The target is the metal-binding protein SmbP from Bacteroidota.

Target sequence: MEKIIESHKNAAKHLEEAAKHHHEAAKHHEAASHDKAHQSTIKACGHTAVAKDSQKEILKQHVAKK

Starting antibody Fv: VH: EVKLVESGGGLVQPGGSLKLSCAASGITFSNSEFSWVRQTPEKRLEWVAYILPNGGVTYYPDTVKGRFTISRDNAKNSLYLQMSSLRSEDTAMYYCAREGSGSYGSNYFDVWGAGTTVTVSS VL: DIQMTQSPSSLSASLGGKVTITCKASQDVDRYLAWYQHKPGKGPRLLIQYASRLAPDIPSRFTGSGSGRDYSFSISNLEPEDIAIYYCLQDSLDYTFGGGTQLEIK

All structures and binding effects here are model predictions, not experimental findings.

The first mutant is H:E33Q, in CDR-H1 (H: and L: mark the heavy and light chains, each numbered sequentially; unprefixed residues are the target's). H:Glu33 forms a salt bridge with Lys13 and rests against His14, but also lies near the like-charged Glu17. The change is predicted to leave the stability of the complex about the same, so the starting Fv remains the working design. The glutamine hydrogen bonds to Glu17, as does H:Asn107, and H:Ser101 meets Lys13. Relief from repulsion probably offsets the lost salt bridge.

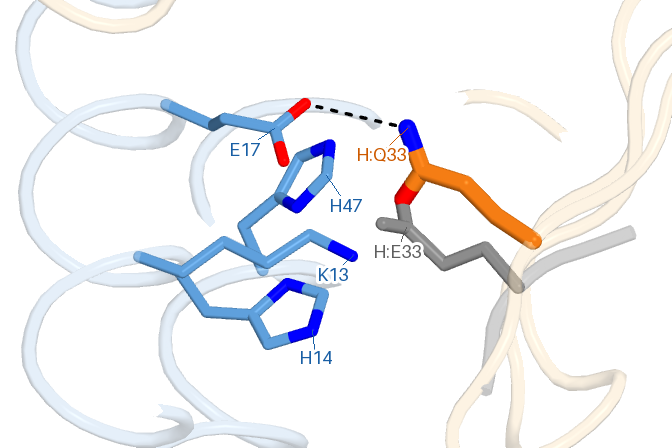
H:E33Q with Lys13, His14, Glu17 and His47, showing the old side chain in gray, the new one in orange and target residues in blue. The close-ups each come from a single predicted structure, whose polar contacts are dashed; the description keeps to bonds found in a majority of the models.

H:G105L puts a branched side chain on a CDR-H3 glycine that only brushes Glu16, Glu17 and Lys20. Predicted stability hardly moves, and the glycine stays. The leucine just grazes Glu16, while the Fv shifts on the target: H:Tyr50 and H:Tyr59 reach His47 and H:Glu33 hydrogen bonds to His14, but L:Asp1 loses its salt bridge with Lys36. These exchanges appear to cancel.

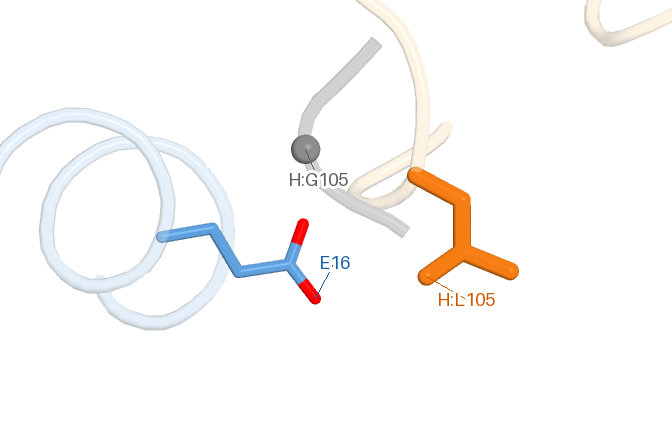
H:G105L near Glu16, with the earlier binder overlaid on the new pose.

At the same lightly touching glycine, H:G105N tries a polar amide. The mutant is predicted to neither stabilize nor destabilize the complex and is set aside. The Fv moves, gaining the same His14 and His47 contacts as with leucine, while H:Pro53 leaves His14. The asparagine itself finds no firm partner, which may be why it adds nothing.

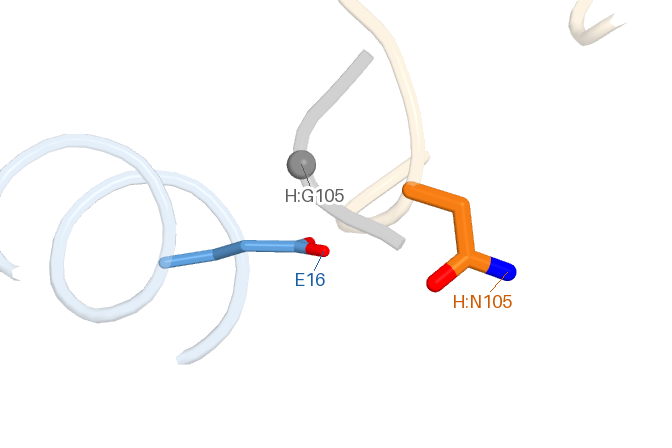
H:G105N near Glu16, with the earlier binder overlaid on the new pose.

In CDR-L1, L:Y32R replaces an aromatic ring that lies against Lys20. The prediction is essentially unchanged, so the tyrosine is retained. Arginine makes a salt bridge with Glu17 in a shifted pose, and H:Tyr59 hydrogen bonds to His21 and His47. The new positive charge also sits close to Lys20, however, and on a surface of mixed charge that repulsion plausibly cancels the attraction.

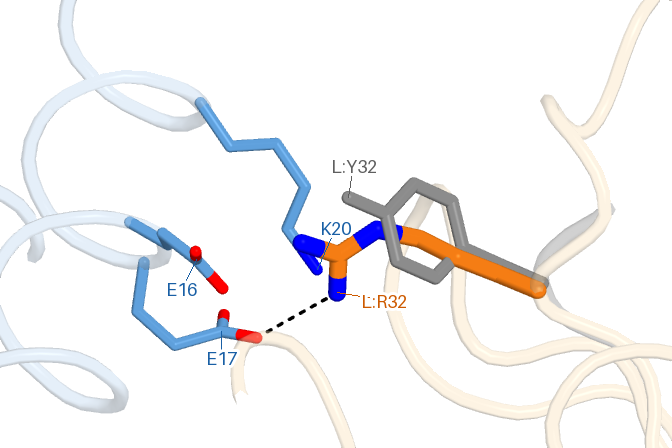
L:Y32R with Glu16, Glu17 and Lys20, the earlier binder overlaid on the new pose.

H:Y59N shortens the CDR-H2 residue that leans on Lys43. No real change in stability is predicted, and the working design stays as it is. Asparagine scarcely reaches Lys43, and the salt bridge between L:Asp1 and Lys36 disappears. Neither contact seems essential.

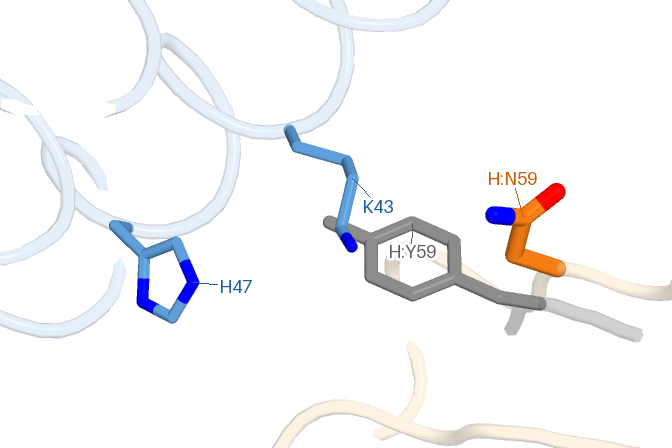
H:Y59N with Lys43 and His47.

The next mutant, H:G102R, adds a long, positive side chain to CDR-H3, where the glycine only skims Glu16. The complex is predicted to be about as stable as before, and the change is not kept. The pose moves and the arginine lies against Glu6 without forming a salt bridge. H:Glu33 gains a hydrogen bond to His14 as H:Pro53 loses touch with it, so contacts again seem to be traded without net benefit.

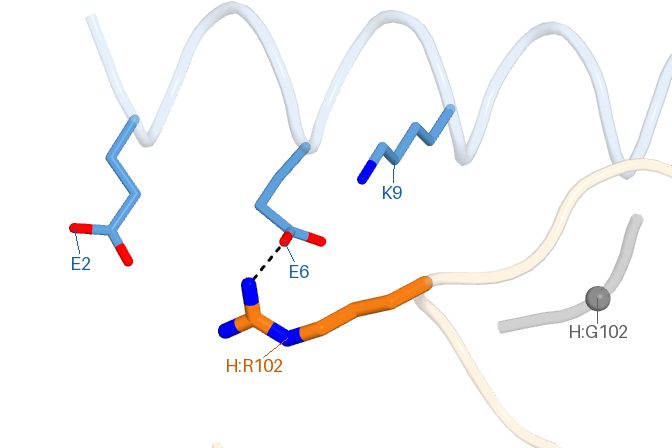
H:G102R with Glu2, Glu6 and Lys9, the earlier binder overlaid on the new pose.

H:E33H returns to the glutamate that pairs with Lys13, touches His14 and sits near Glu17. This change is predicted to destabilize the complex and is dropped. The mutant has no reliably modelled binding position, so its contacts cannot be read. Since glutamine is tolerated, loss of charge alone is an unlikely cause; the rigid ring may fit poorly where a flexible polar chain does well.

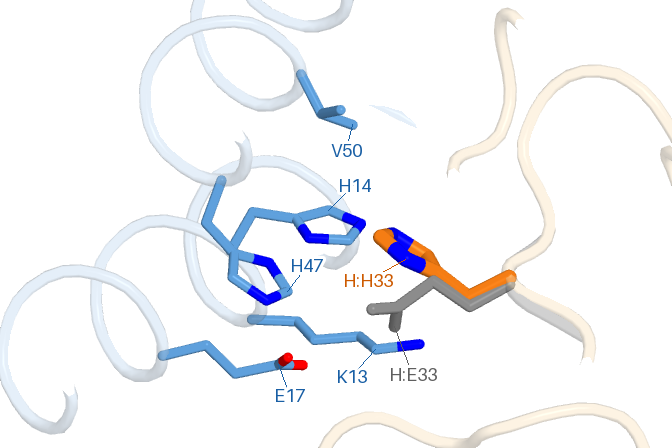
H:E33H overlaid on the earlier design's pose, with Lys13, His14, Glu17, His47 and Val50.

In CDR-H2, H:P53V exchanges a proline that contacts both His14 and Val50. Predicted stability is level with the working design, which keeps its proline. Valine holds on to Val50 and lets go of His14, suggesting that the proline's contact with the histidine contributes little.

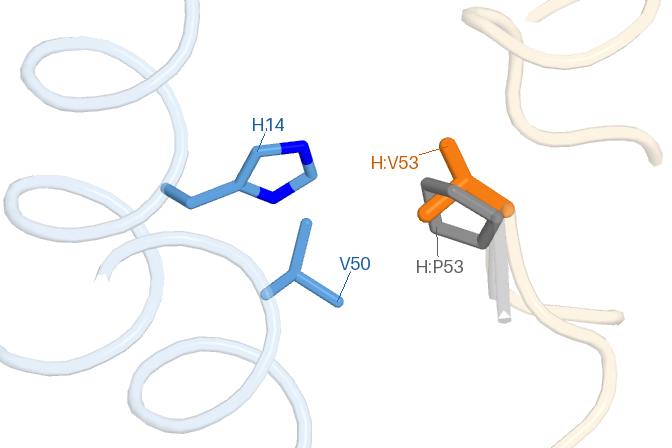
H:P53V with His14 and Val50.

H:Y104L alters a CDR-H3 residue that hydrogen bonds to Glu16 through its backbone. The model predicts no appreciable effect, and the tyrosine stays. Leucine makes only glancing contact with Glu16, so neither the ring nor that hydrogen bond appears to be a major anchor.

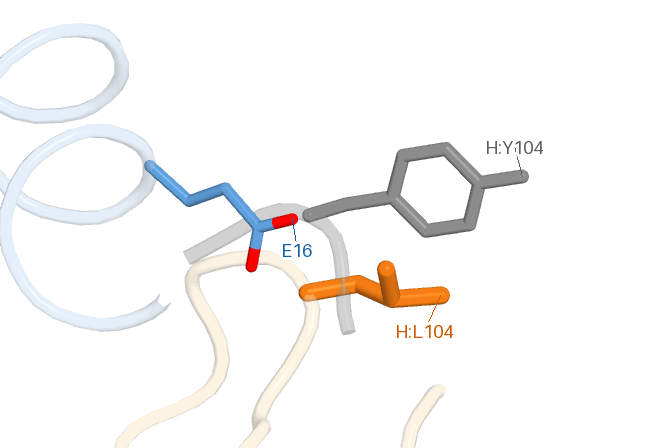
H:Y104L with Glu16.

H:L52E introduces a charge in CDR-H2, where the leucine lies across Gly46, His47 and Val50. Destabilization of the complex is predicted, and the leucine is retained. The model cannot place this mutant on the target with confidence. A likely reason is that glycine and valine form a shallow nonpolar patch on the helix, where a carboxylate would shed water without a strong charge partner in return.

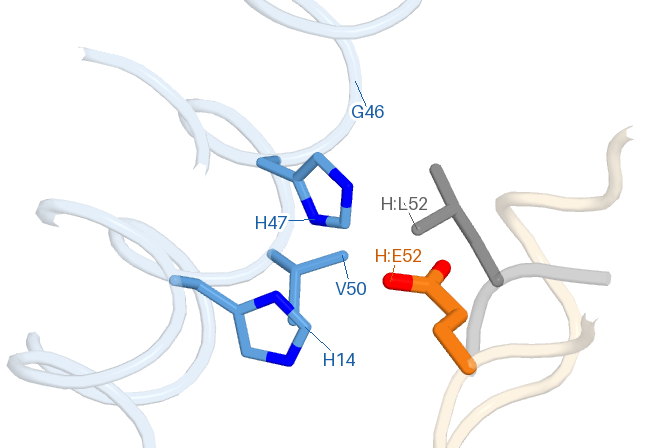
H:L52E with His14, Gly46, His47 and Val50.

In CDR-L3, L:L93V trims a leucine that is only just within reach of Glu24 and His28. The predicted effect is negligible, and the change is not adopted. Valine settles against Glu24, but a hydrocarbon side chain probably has little to offer these polar neighbors.

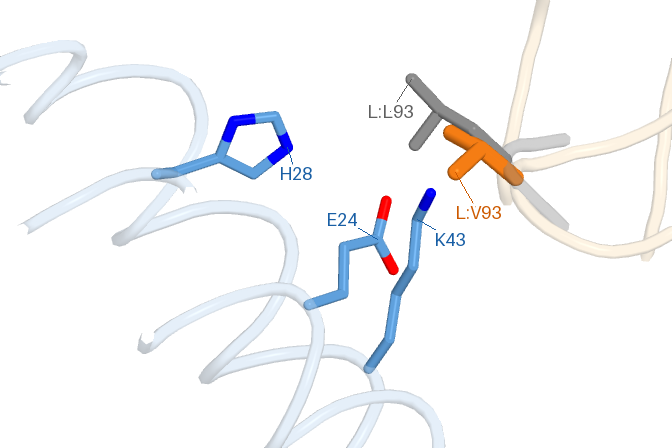
L:L93V with Glu24, His28 and Lys43.

L:L93D puts a short acid in place of that same leucine at the edge of Glu24 and His28. It is predicted to stabilize the complex, and this mutant becomes the working design. Aspartate hydrogen bonds to His28, which neither leucine nor valine can do with its side chain, and H:Asn107 gains a hydrogen bond to Glu17. The bond to His28 likely outweighs the cost of bringing a negative charge near Glu24.

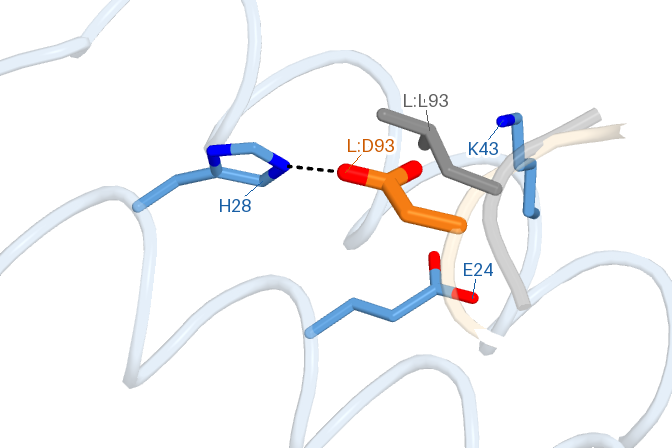
L:L93D with Glu24, His28 and Lys43.

In the new working design, the backbone of H:Gly105 hydrogen bonds to Lys20, and H:G105E places an acid there. The mutant is predicted to destabilize the complex and is discarded. Glutamate makes no lasting contact with the target, and the backbone bond is gone. Repulsion from Glu16 and Glu17, or loss of a backbone shape that glycine allows, could be responsible. Leucine and asparagine were neutral here, but they are uncharged and were tried before this bond formed, so the two explanations cannot be separated.

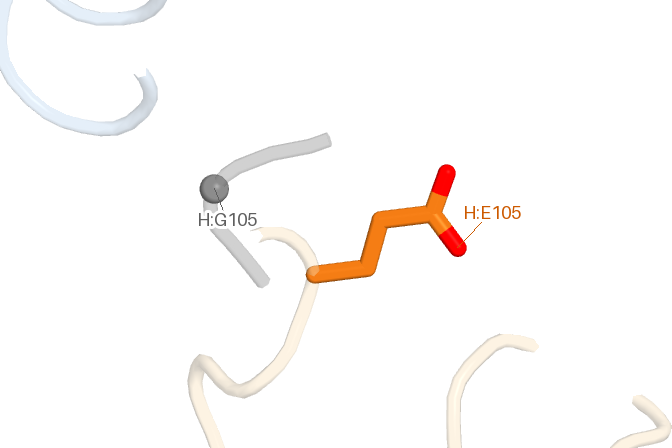
H:G105E, with the earlier binder overlaid on the new pose and no target residue near enough to draw.

H:N107S shortens the CDR-H3 residue that now hydrogen bonds to Glu17. A more stable complex is predicted, so the serine joins L:Asp93 in the working design. Its hydrogen bond goes to Lys20 instead. H:Glu99 gains a salt bridge with Lys13 and L:Asp93 moves against Glu24, while L:Asp91 gives up its salt bridge with Lys20. The smaller side chain may let the loop seat more comfortably, with the new pairing at Lys13 supplying part of the gain.

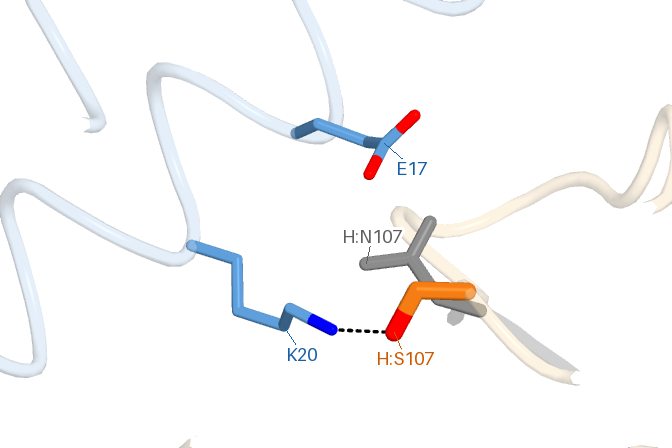
H:N107S with Glu17 and Lys20.

H:Y59D swaps the tyrosine resting on Lys43 for an acid. Stability is predicted to stay much the same, and the tyrosine remains. Aspartate forms a salt bridge with Lys43 and touches Gln39; H:Val57 also reaches Lys43, and the H:Thr58 backbone hydrogen bonds to Gln39. Meanwhile H:Leu52 slips off Val50. That loss may offset the gains, and an exposed salt bridge is often worth little because water already solvates both charges well.

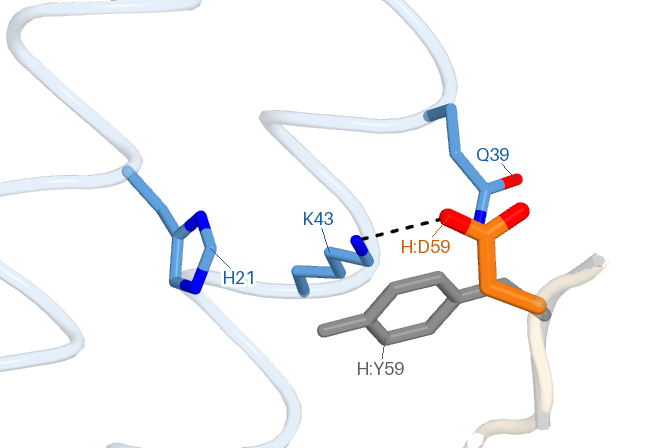
H:Y59D with His21, Gln39 and Lys43.

With H:P53S, a small polar residue takes the place of the proline touching His14 and Val50. The change is predicted to stabilize the complex and is carried into the working design. Serine has only faint contact with either residue, so direct contacts do not explain the gain. Valine also removes the proline ring but brings no benefit, which suggests that small size or polarity matters here.

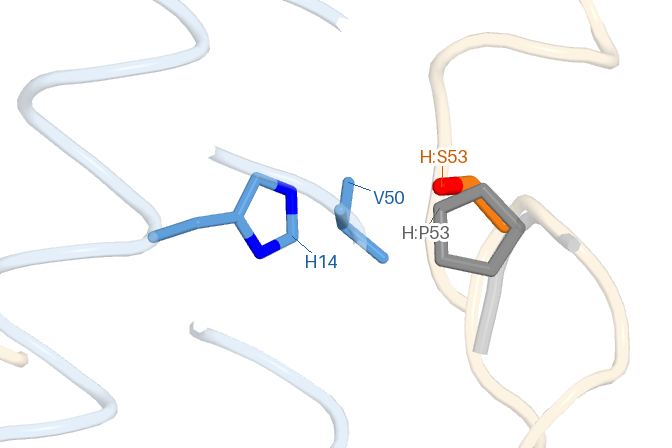
H:P53S with His14 and Val50.

H:G100S adds a side chain to a CDR-H3 glycine in marginal contact with Lys13. The prediction is a less stable complex, so the glycine is kept. The serine has no persistent target partner. H:Ser101 gains contacts with Lys13 and Glu17, and H:Tyr50 hydrogen bonds to His47, but H:Glu99 loses its salt bridge with Lys13 and H:Glu33 no longer rests on His14. Glycine may allow the loop shape that aims H:Glu99 at the lysine.

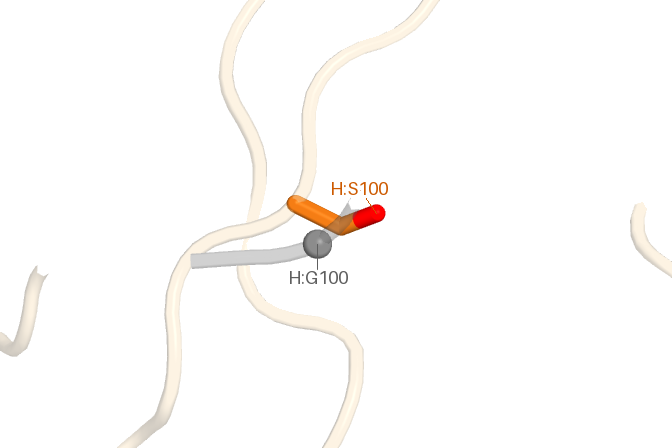
H:G100S, with no target residue near enough to draw.

The best design overall combines L:L93D, H:N107S and H:P53S. It is predicted to form a far more stable complex than the starting Fv, with moderate confidence in the modelled interface.

Final design: VH: EVKLVESGGGLVQPGGSLKLSCAASGITFSNSEFSWVRQTPEKRLEWVAYILSNGGVTYYPDTVKGRFTISRDNAKNSLYLQMSSLRSEDTAMYYCAREGSGSYGSSYFDVWGAGTTVTVSS VL: DIQMTQSPSSLSASLGGKVTITCKASQDVDRYLAWYQHKPGKGPRLLIQYASRLAPDIPSRFTGSGSGRDYSFSISNLEPEDIAIYYCLQDSDDYTFGGGTQLEIK

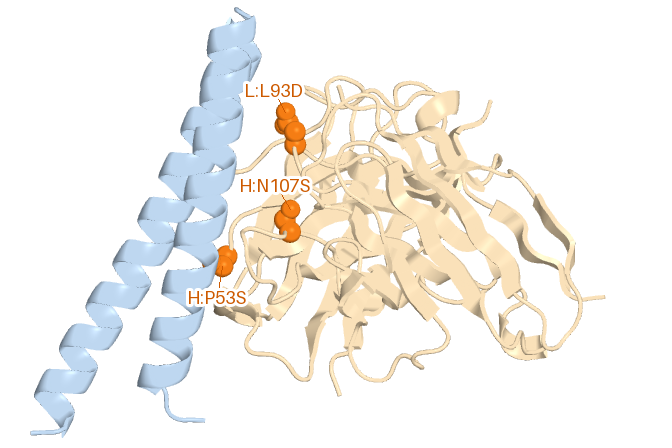
The whole final complex, with the target in pale blue, the binder in pale orange and the side chains that differ from the start as orange spheres.

On this helical, highly charged surface, the predictions favor well-placed polar groups around one nonpolar contact. H:Leu52 should stay hydrophobic against Gly46 and His47, with H:Val57 nearby on Ile42. Lys13 is met by the acids H:Glu33 and H:Glu99, despite their closeness to Glu17, although glutamine also serves at H:33. Lys20 takes hydrogen bonds from H:Ser107 and the backbones of H:Gly105 and L:Asp91, with L:Tyr32 alongside. His28 suits a short hydrogen bond acceptor such as L:Asp93, and Lys43 pairs with L:Asp94, though that residue is untested. Small serines are preferred at H:53 and H:107, while H:59 and H:104 tolerate the substitutions tried.

The predictions argue against an acid at H:52 or H:105, histidine at H:33, and even a small side chain at H:100. Added bulk in CDR-H3 brings no predicted gain, and neither do the new salt bridges from L:32 and H:59. A new contact on this target has to be weighed against the like charges beside it and the contacts it displaces.